The target is large ribosomal subunit protein bL28 from Chelativorans sp.: MSRACELTGKAVMSGNNVSHANNKTRRRFLPNLCDVTLMSEALGQSYRLRVSANALRSVEHRGGLDAFLLKAKSNELSQRARLLKKQVAKKLTEQTEA

The starting design is a 76-residue minibinder: MEEEIERLEREVEELIRRLEREIEKREKGRRLARLLIRIARRYLEDSKKERSEENMEDLRTAIRFMRKKLRILENQ

This is the structural model for those sequences.
Amino acid sequence: MSRACELTGKAVMSGNNVSHANNKTRRRFLPNLCDVTLMSEALGQSYRLRVSANALRSVEHRGGLDAFLLKAKSNELSQRARLLKKQVAKKLTEQTEA
Amino acid sequence: MEEEIERLEREVEELIRRLEREIEKREKGRRLARLLIRIARRYLEDSKKERSEENMEDLRTAIRFMRKKLRILENQ
């Protein structure tokens, strides 16, 4: 379980034993996870994350990393994403931005 | 249940308008408030498409953040 979506914490289970995967050469990059760089506008930083395609679509559909983090429940997030969620929530409601 | 969702949606819409008015008075800090508004609008769209408990919780989350932000701005 060392490969998990860094946003949702969902593990990618390697139960698919493709017989000699190179004879077809499809799905070699594990289509469940993508390496992406996601910007947090609230935190002003970009984060390089390996995320599931579904999580990435949710991020894009919700309008960005910050929106995704705020919507997600903490128990549905990876430990790293939970820290980001707390920082984003704090940043959005702080008056110190000025 | 569904009456509560509609009530939450109307509150989100009103809070967005109030927050937009507050940030128009400011030169700084508009970016973060605009982000919050954009998030709230997305939650609103999702709720209108699906009347689910998850989307209702999203509306409550957006309301909480917008109320806190408004309170801070008004307390200013």

Binder helices 2 and 3 cover a site combining hydrophobic target residues (A42, L70, A89, L92), acidic E41 and D66, basic K71 and K73, and a polar stretch running from T93 into the tail. All structures and binding outcomes here are computed, and none has been measured. Each candidate carries mutations in the best binder so far, called the reference.

The L35H candidate is built from the starting design and is predicted to bind neither more strongly nor more weakly. Leucine lies against target E41, A42, D66 and L92, and histidine adds hydrogen bonds to both acids. Binder R42 meanwhile loses target H61 and R62, perhaps offsetting that gain.

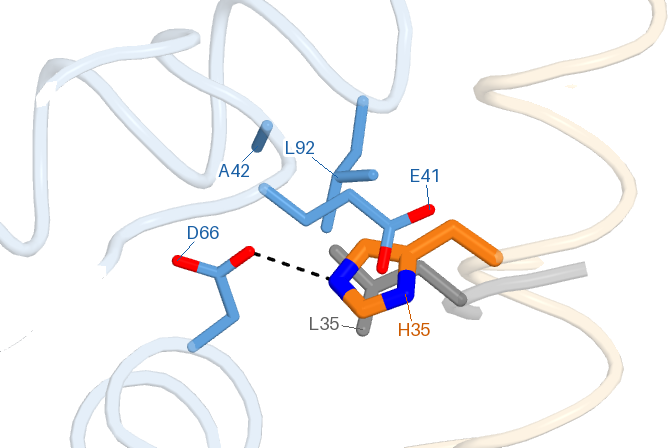
L35H beside target E41, A42, D66 and L92, with the old side chain gray, the new one orange and the target blue. Only one of the repeated predictions is pictured each time, with dashes for its possible hydrogen bonds; some don't hold up in repeat predictions, and the text doesn't count them.

Put simply, L35R/E57Q is predicted to make the binder stick far less tightly. No reliable bound arrangement emerges, so contacts cannot explain why. Binder E57 only grazed target K73, making the more enclosed position 35 the likelier, though unproven, culprit.

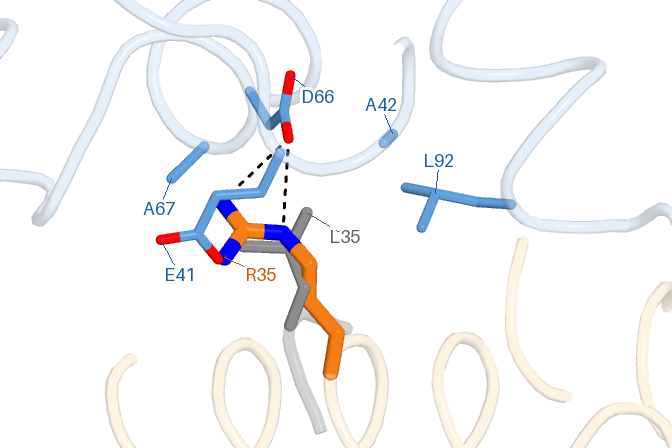
L35R with target E41, A42, D66, A67 and L92.

With R18E/E57R/F65I, the modelled complex is about as tight as the reference. Isoleucine only brushes the target surface around L70 and T93 that phenylalanine covered. Binder R57 meets the like-charged target K73, and position 18 has no steady contact. New contacts with the target's tail may compensate.

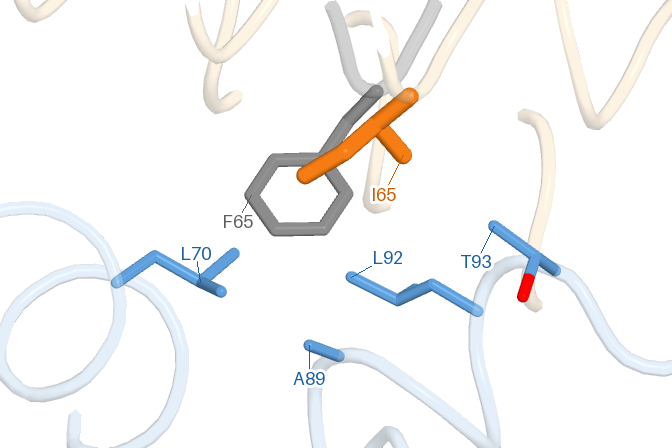
F65I with target L70, A89, L92 and T93.

Built from the same reference, G29Y is predicted to be a far weaker binder. The loop glycine lightly touches target E97, while the mutant cannot be placed reliably. Tyrosine may be too bulky here, or the loop may need glycine's backbone freedom.

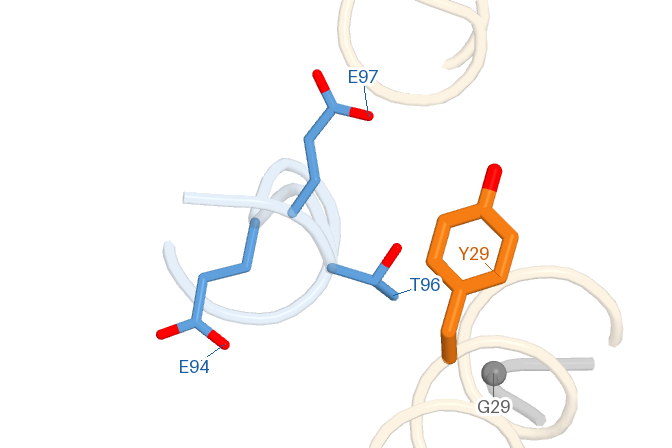
G29Y with target E94, T96 and E97.

L35H/Y43F/I72R is expected to make the binder stick more tightly, and becomes the reference. Histidine again hydrogen-bonds to target E41 and D66, and binder R31 gains a salt bridge to that E41. Phenylalanine stays against target K71 without tyrosine's backbone hydrogen bond, while arginine loosens contact with target T93 and Q95. Since L35H alone was neutral, the gain seems to need at least one of its companions.

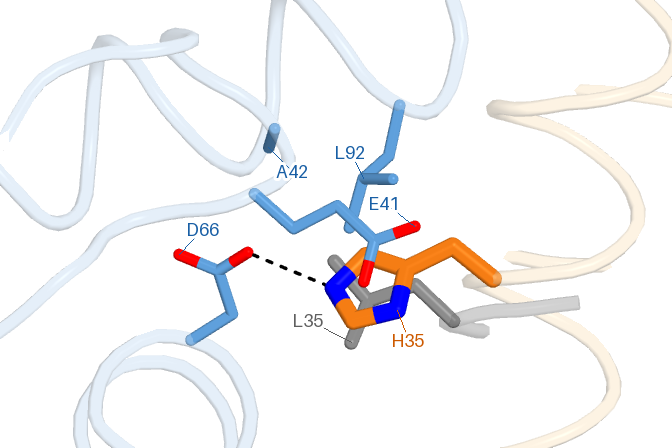
L35H with target E41, A42, D66 and L92.

The complex bearing R26H/K28R/F65I is predicted to be tighter, and these mutations are kept. Binder R28 reaches the backbone of target A98, where lysine only skimmed target T96. Isoleucine retains target L70 and T93 but loses A89, and position 26 makes no steady contact. The new hydrogen bond may help, but its effect is not isolated.

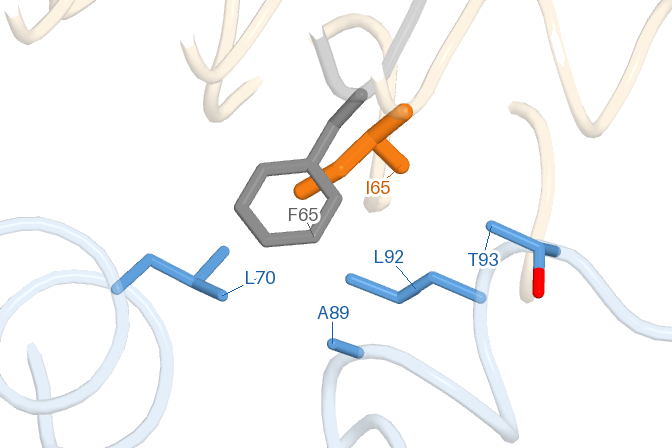
F65I with target L70, A89, L92 and T93.

Built on this new reference, D58N/R72V is probably the weaker binder in the prediction. Asparagine cannot keep aspartate's salt bridge to target K71, and position 72 shifts from target E94 to Q95. Either change could be responsible.

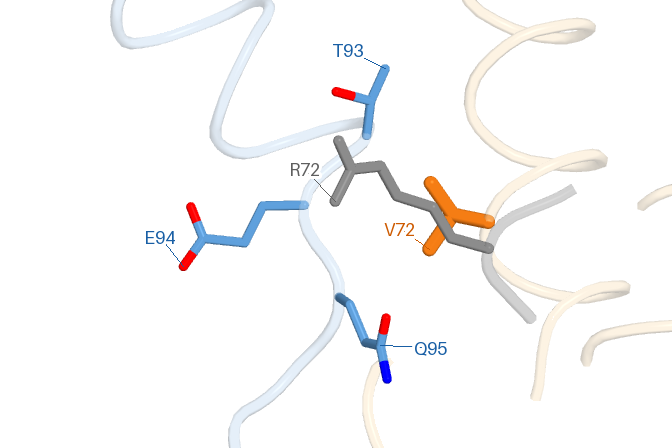
R72V with target T93, E94 and Q95.

R31H/F43D is predicted to leave the binder sticking much as before, and is not kept. Position 31 trades its salt bridge with target E41 for a hydrogen bond, while position 43 trades packing against target K71 for a salt bridge. The exchanges may cancel.

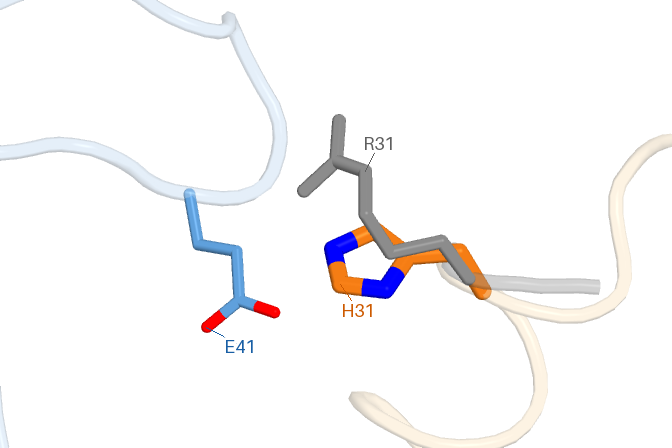
R31H with target E41.

With E54D, the computed complex is slightly tighter, giving a new reference. Glutamate had no steady partner, whereas the shorter aspartate forms a salt bridge with target K73. Binder H35 loses its hydrogen bond to target E41, which may limit the benefit.

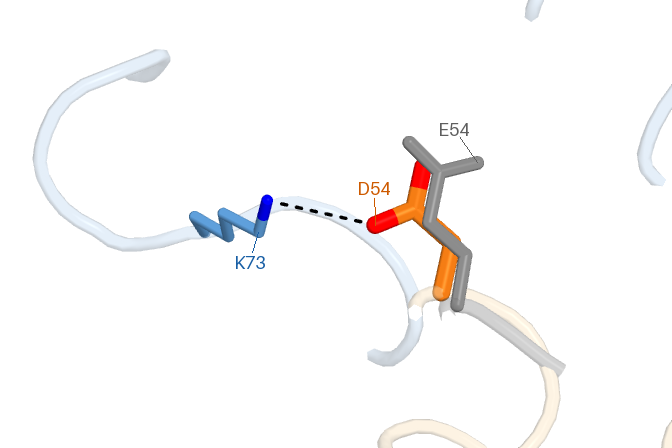
E54D with target K73.

The H26R/H35L/K69R candidate is predicted to be neither stronger nor weaker, so the reference stands. Leucine gives up the hydrogen bond to target D66 but gains hydrophobic contact with target L92. Binder R69 bonds to the target backbone at L92 as well as E94, and binder R26 grazes target Q95. Against these gains, binder R31 loses its salt bridge.

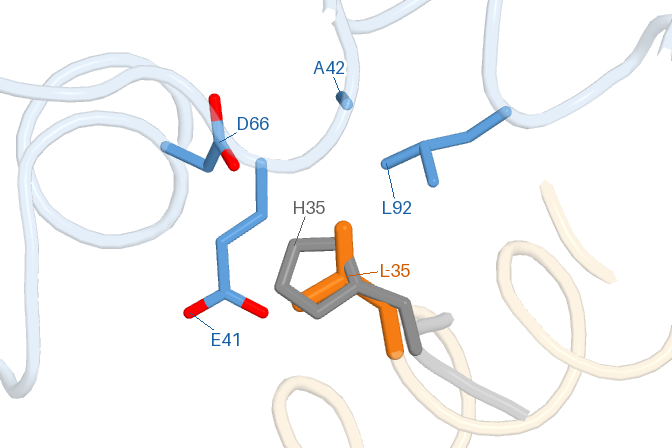
H35L with target E41, A42, D66 and L92.

K68Y/K69F/L73Y makes the binder stick far less tightly in the model. Phenylalanine lies against target Q95 and T96 but cannot donate lysine's hydrogen bond to the backbone of target E94. Position 68 still meets target T93, position 73 remains marginal, and binder R31 loses its salt bridge. Clustered aromatic rings plausibly suit this polar stretch poorly.

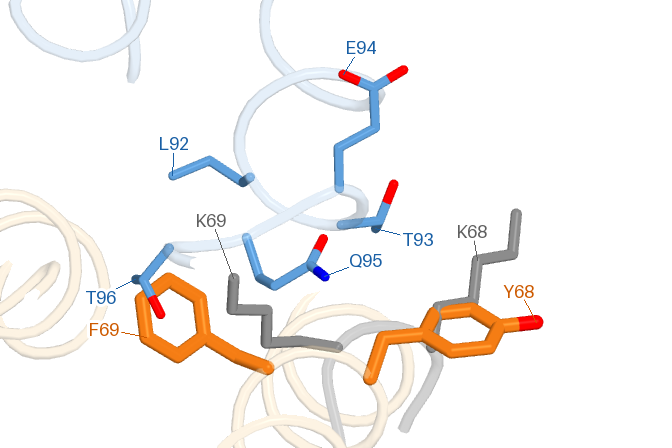
K69F and K68Y with target L92, T93, E94, Q95 and T96.

The complex bearing H35L/R72I/E74R is predicted to be looser. Position 35 loses its hydrogen bond to target D66, binder R31 again loses its salt bridge, and position 72 moves from target E94 to T93 and Q95. Position 74 has no steady contact. H35L was tolerated in other company, so it cannot simply take the blame.

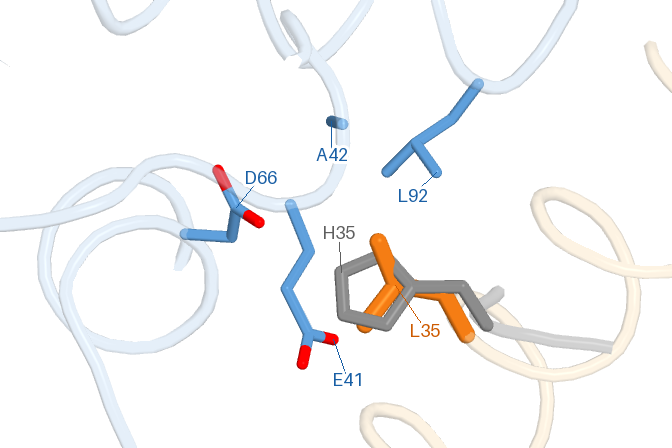
H35L with target E41, A42, D66 and L92.

Built from the reference, E57R/D58A is the stronger predicted binder and replaces it. Alanine gives up the salt bridge to target K71, but that lysine now hydrogen-bonds to binder N55 and, through its backbone, to binder R57. These bonds may outweigh both the lost bridge and arginine's closeness to positive target K73.

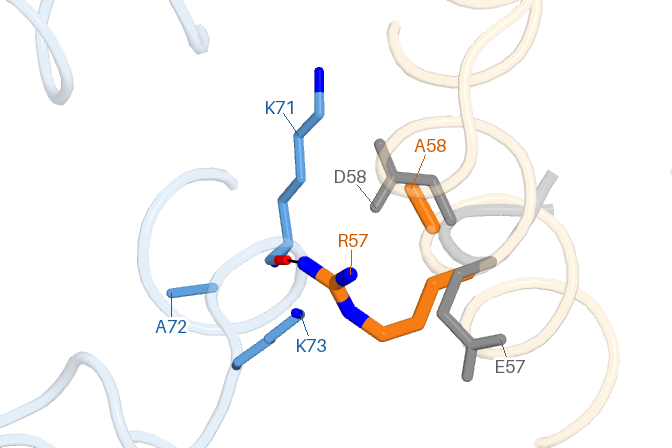
E57R and D58A with target K71, A72 and K73.

L36A probably makes the binder stick less tightly, by the prediction. Leucine rests against target L92, which alanine can hardly reach. Lost hydrophobic packing is the likely cost, despite new backbone hydrogen bonds to target A98.

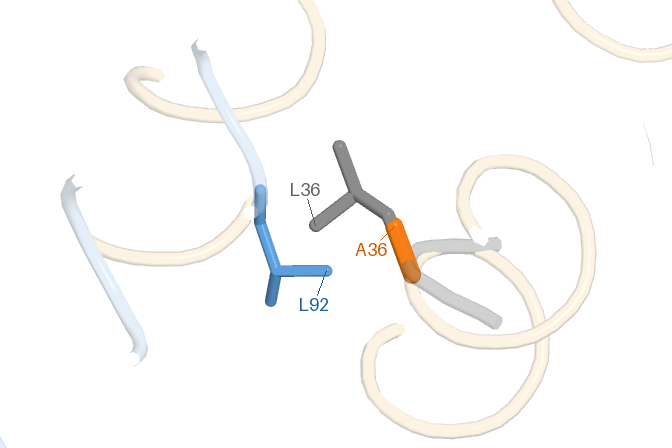
L36A with target L92.

With M56L/R71M, the modelled complex is about as tight as before, and the reference stays. Neither binder position steadily contacts the target before or after mutation, which fits the outcome.

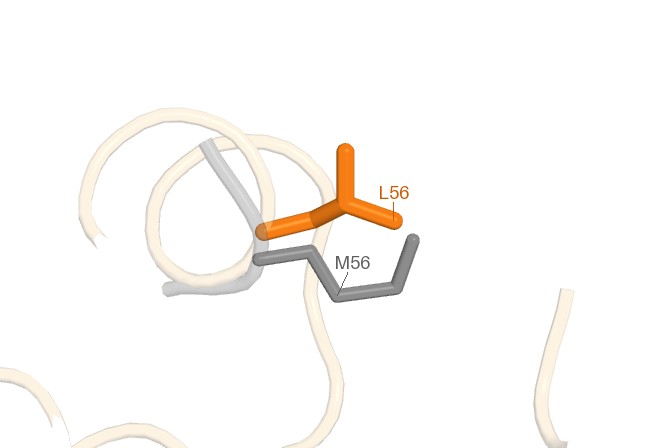
M56L, with no target residue close enough to draw.

The F43Y/R72I candidate is predicted to bind neither more strongly nor more weakly, and is set aside. Tyrosine hydrogen-bonds to the backbones of target A67 and K71, but binder positions 39 and 43 lose target L70. Isoleucine keeps contact with target T93 and adds Q95, without arginine's hydrogen bond. Gains and losses appear to balance.

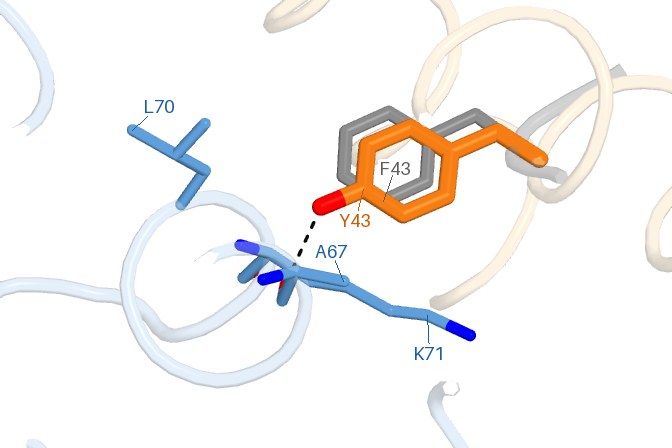
F43Y with target A67, L70 and K71.

E24R/I65L is expected to make the binder stick slightly more tightly, and is carried forward. Leucine keeps isoleucine's contacts with target L70 and A89 and adds T93. Position 24 has no steady contact, so leucine's shape is the likelier explanation, although it is not tested alone.

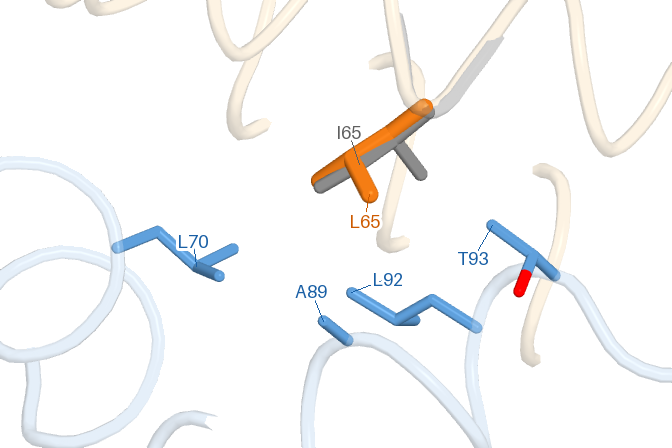
I65L with target L70, A89, L92 and T93.

This candidate is the best overall, with a confidently modelled interface and far stronger predicted binding than the start: MEEEIERLEREVEELIRRLEREIRKHERGRRLARHLIRIARRFLEDSKKERSEDNMRALRTAIRLMRKKLRRLENQ

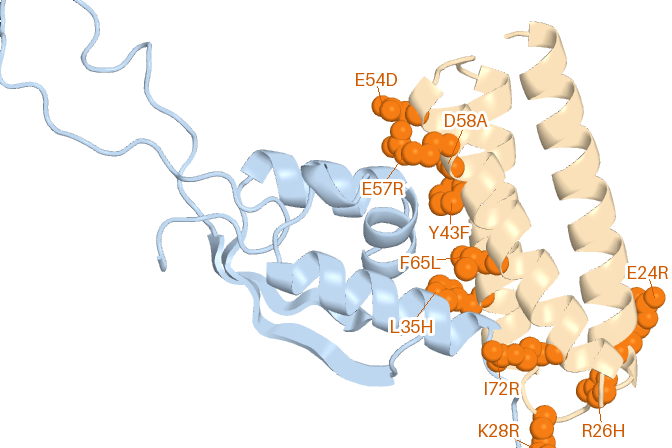
The final complex, with the target pale blue, the binder pale orange and side chains that differ from the start as orange spheres.

For this target, the predictions favor a hydrophobic center: binder L32 and L36 against target L92, and binder I39, F43 and L65 around target L70. At the acidic edge, they favor binder R31 and R38 pairing with target E41, and histidine at 35, which can both pack and hydrogen-bond to target D66. Target K71 is best served by binder D46, N55 and R57 as polar partners, with a small alanine at 58. Long basic side chains at binder 68 and 69 suit target T93 and the E94 backbone.

The predictions argue against tyrosine in place of binder G29, an aromatic cluster facing the target's tail, the L35R/E57Q pair, and probably a shortened side chain at 36. An added hydrogen bond does not by itself promise a gain, since contacts elsewhere can be lost at the same time.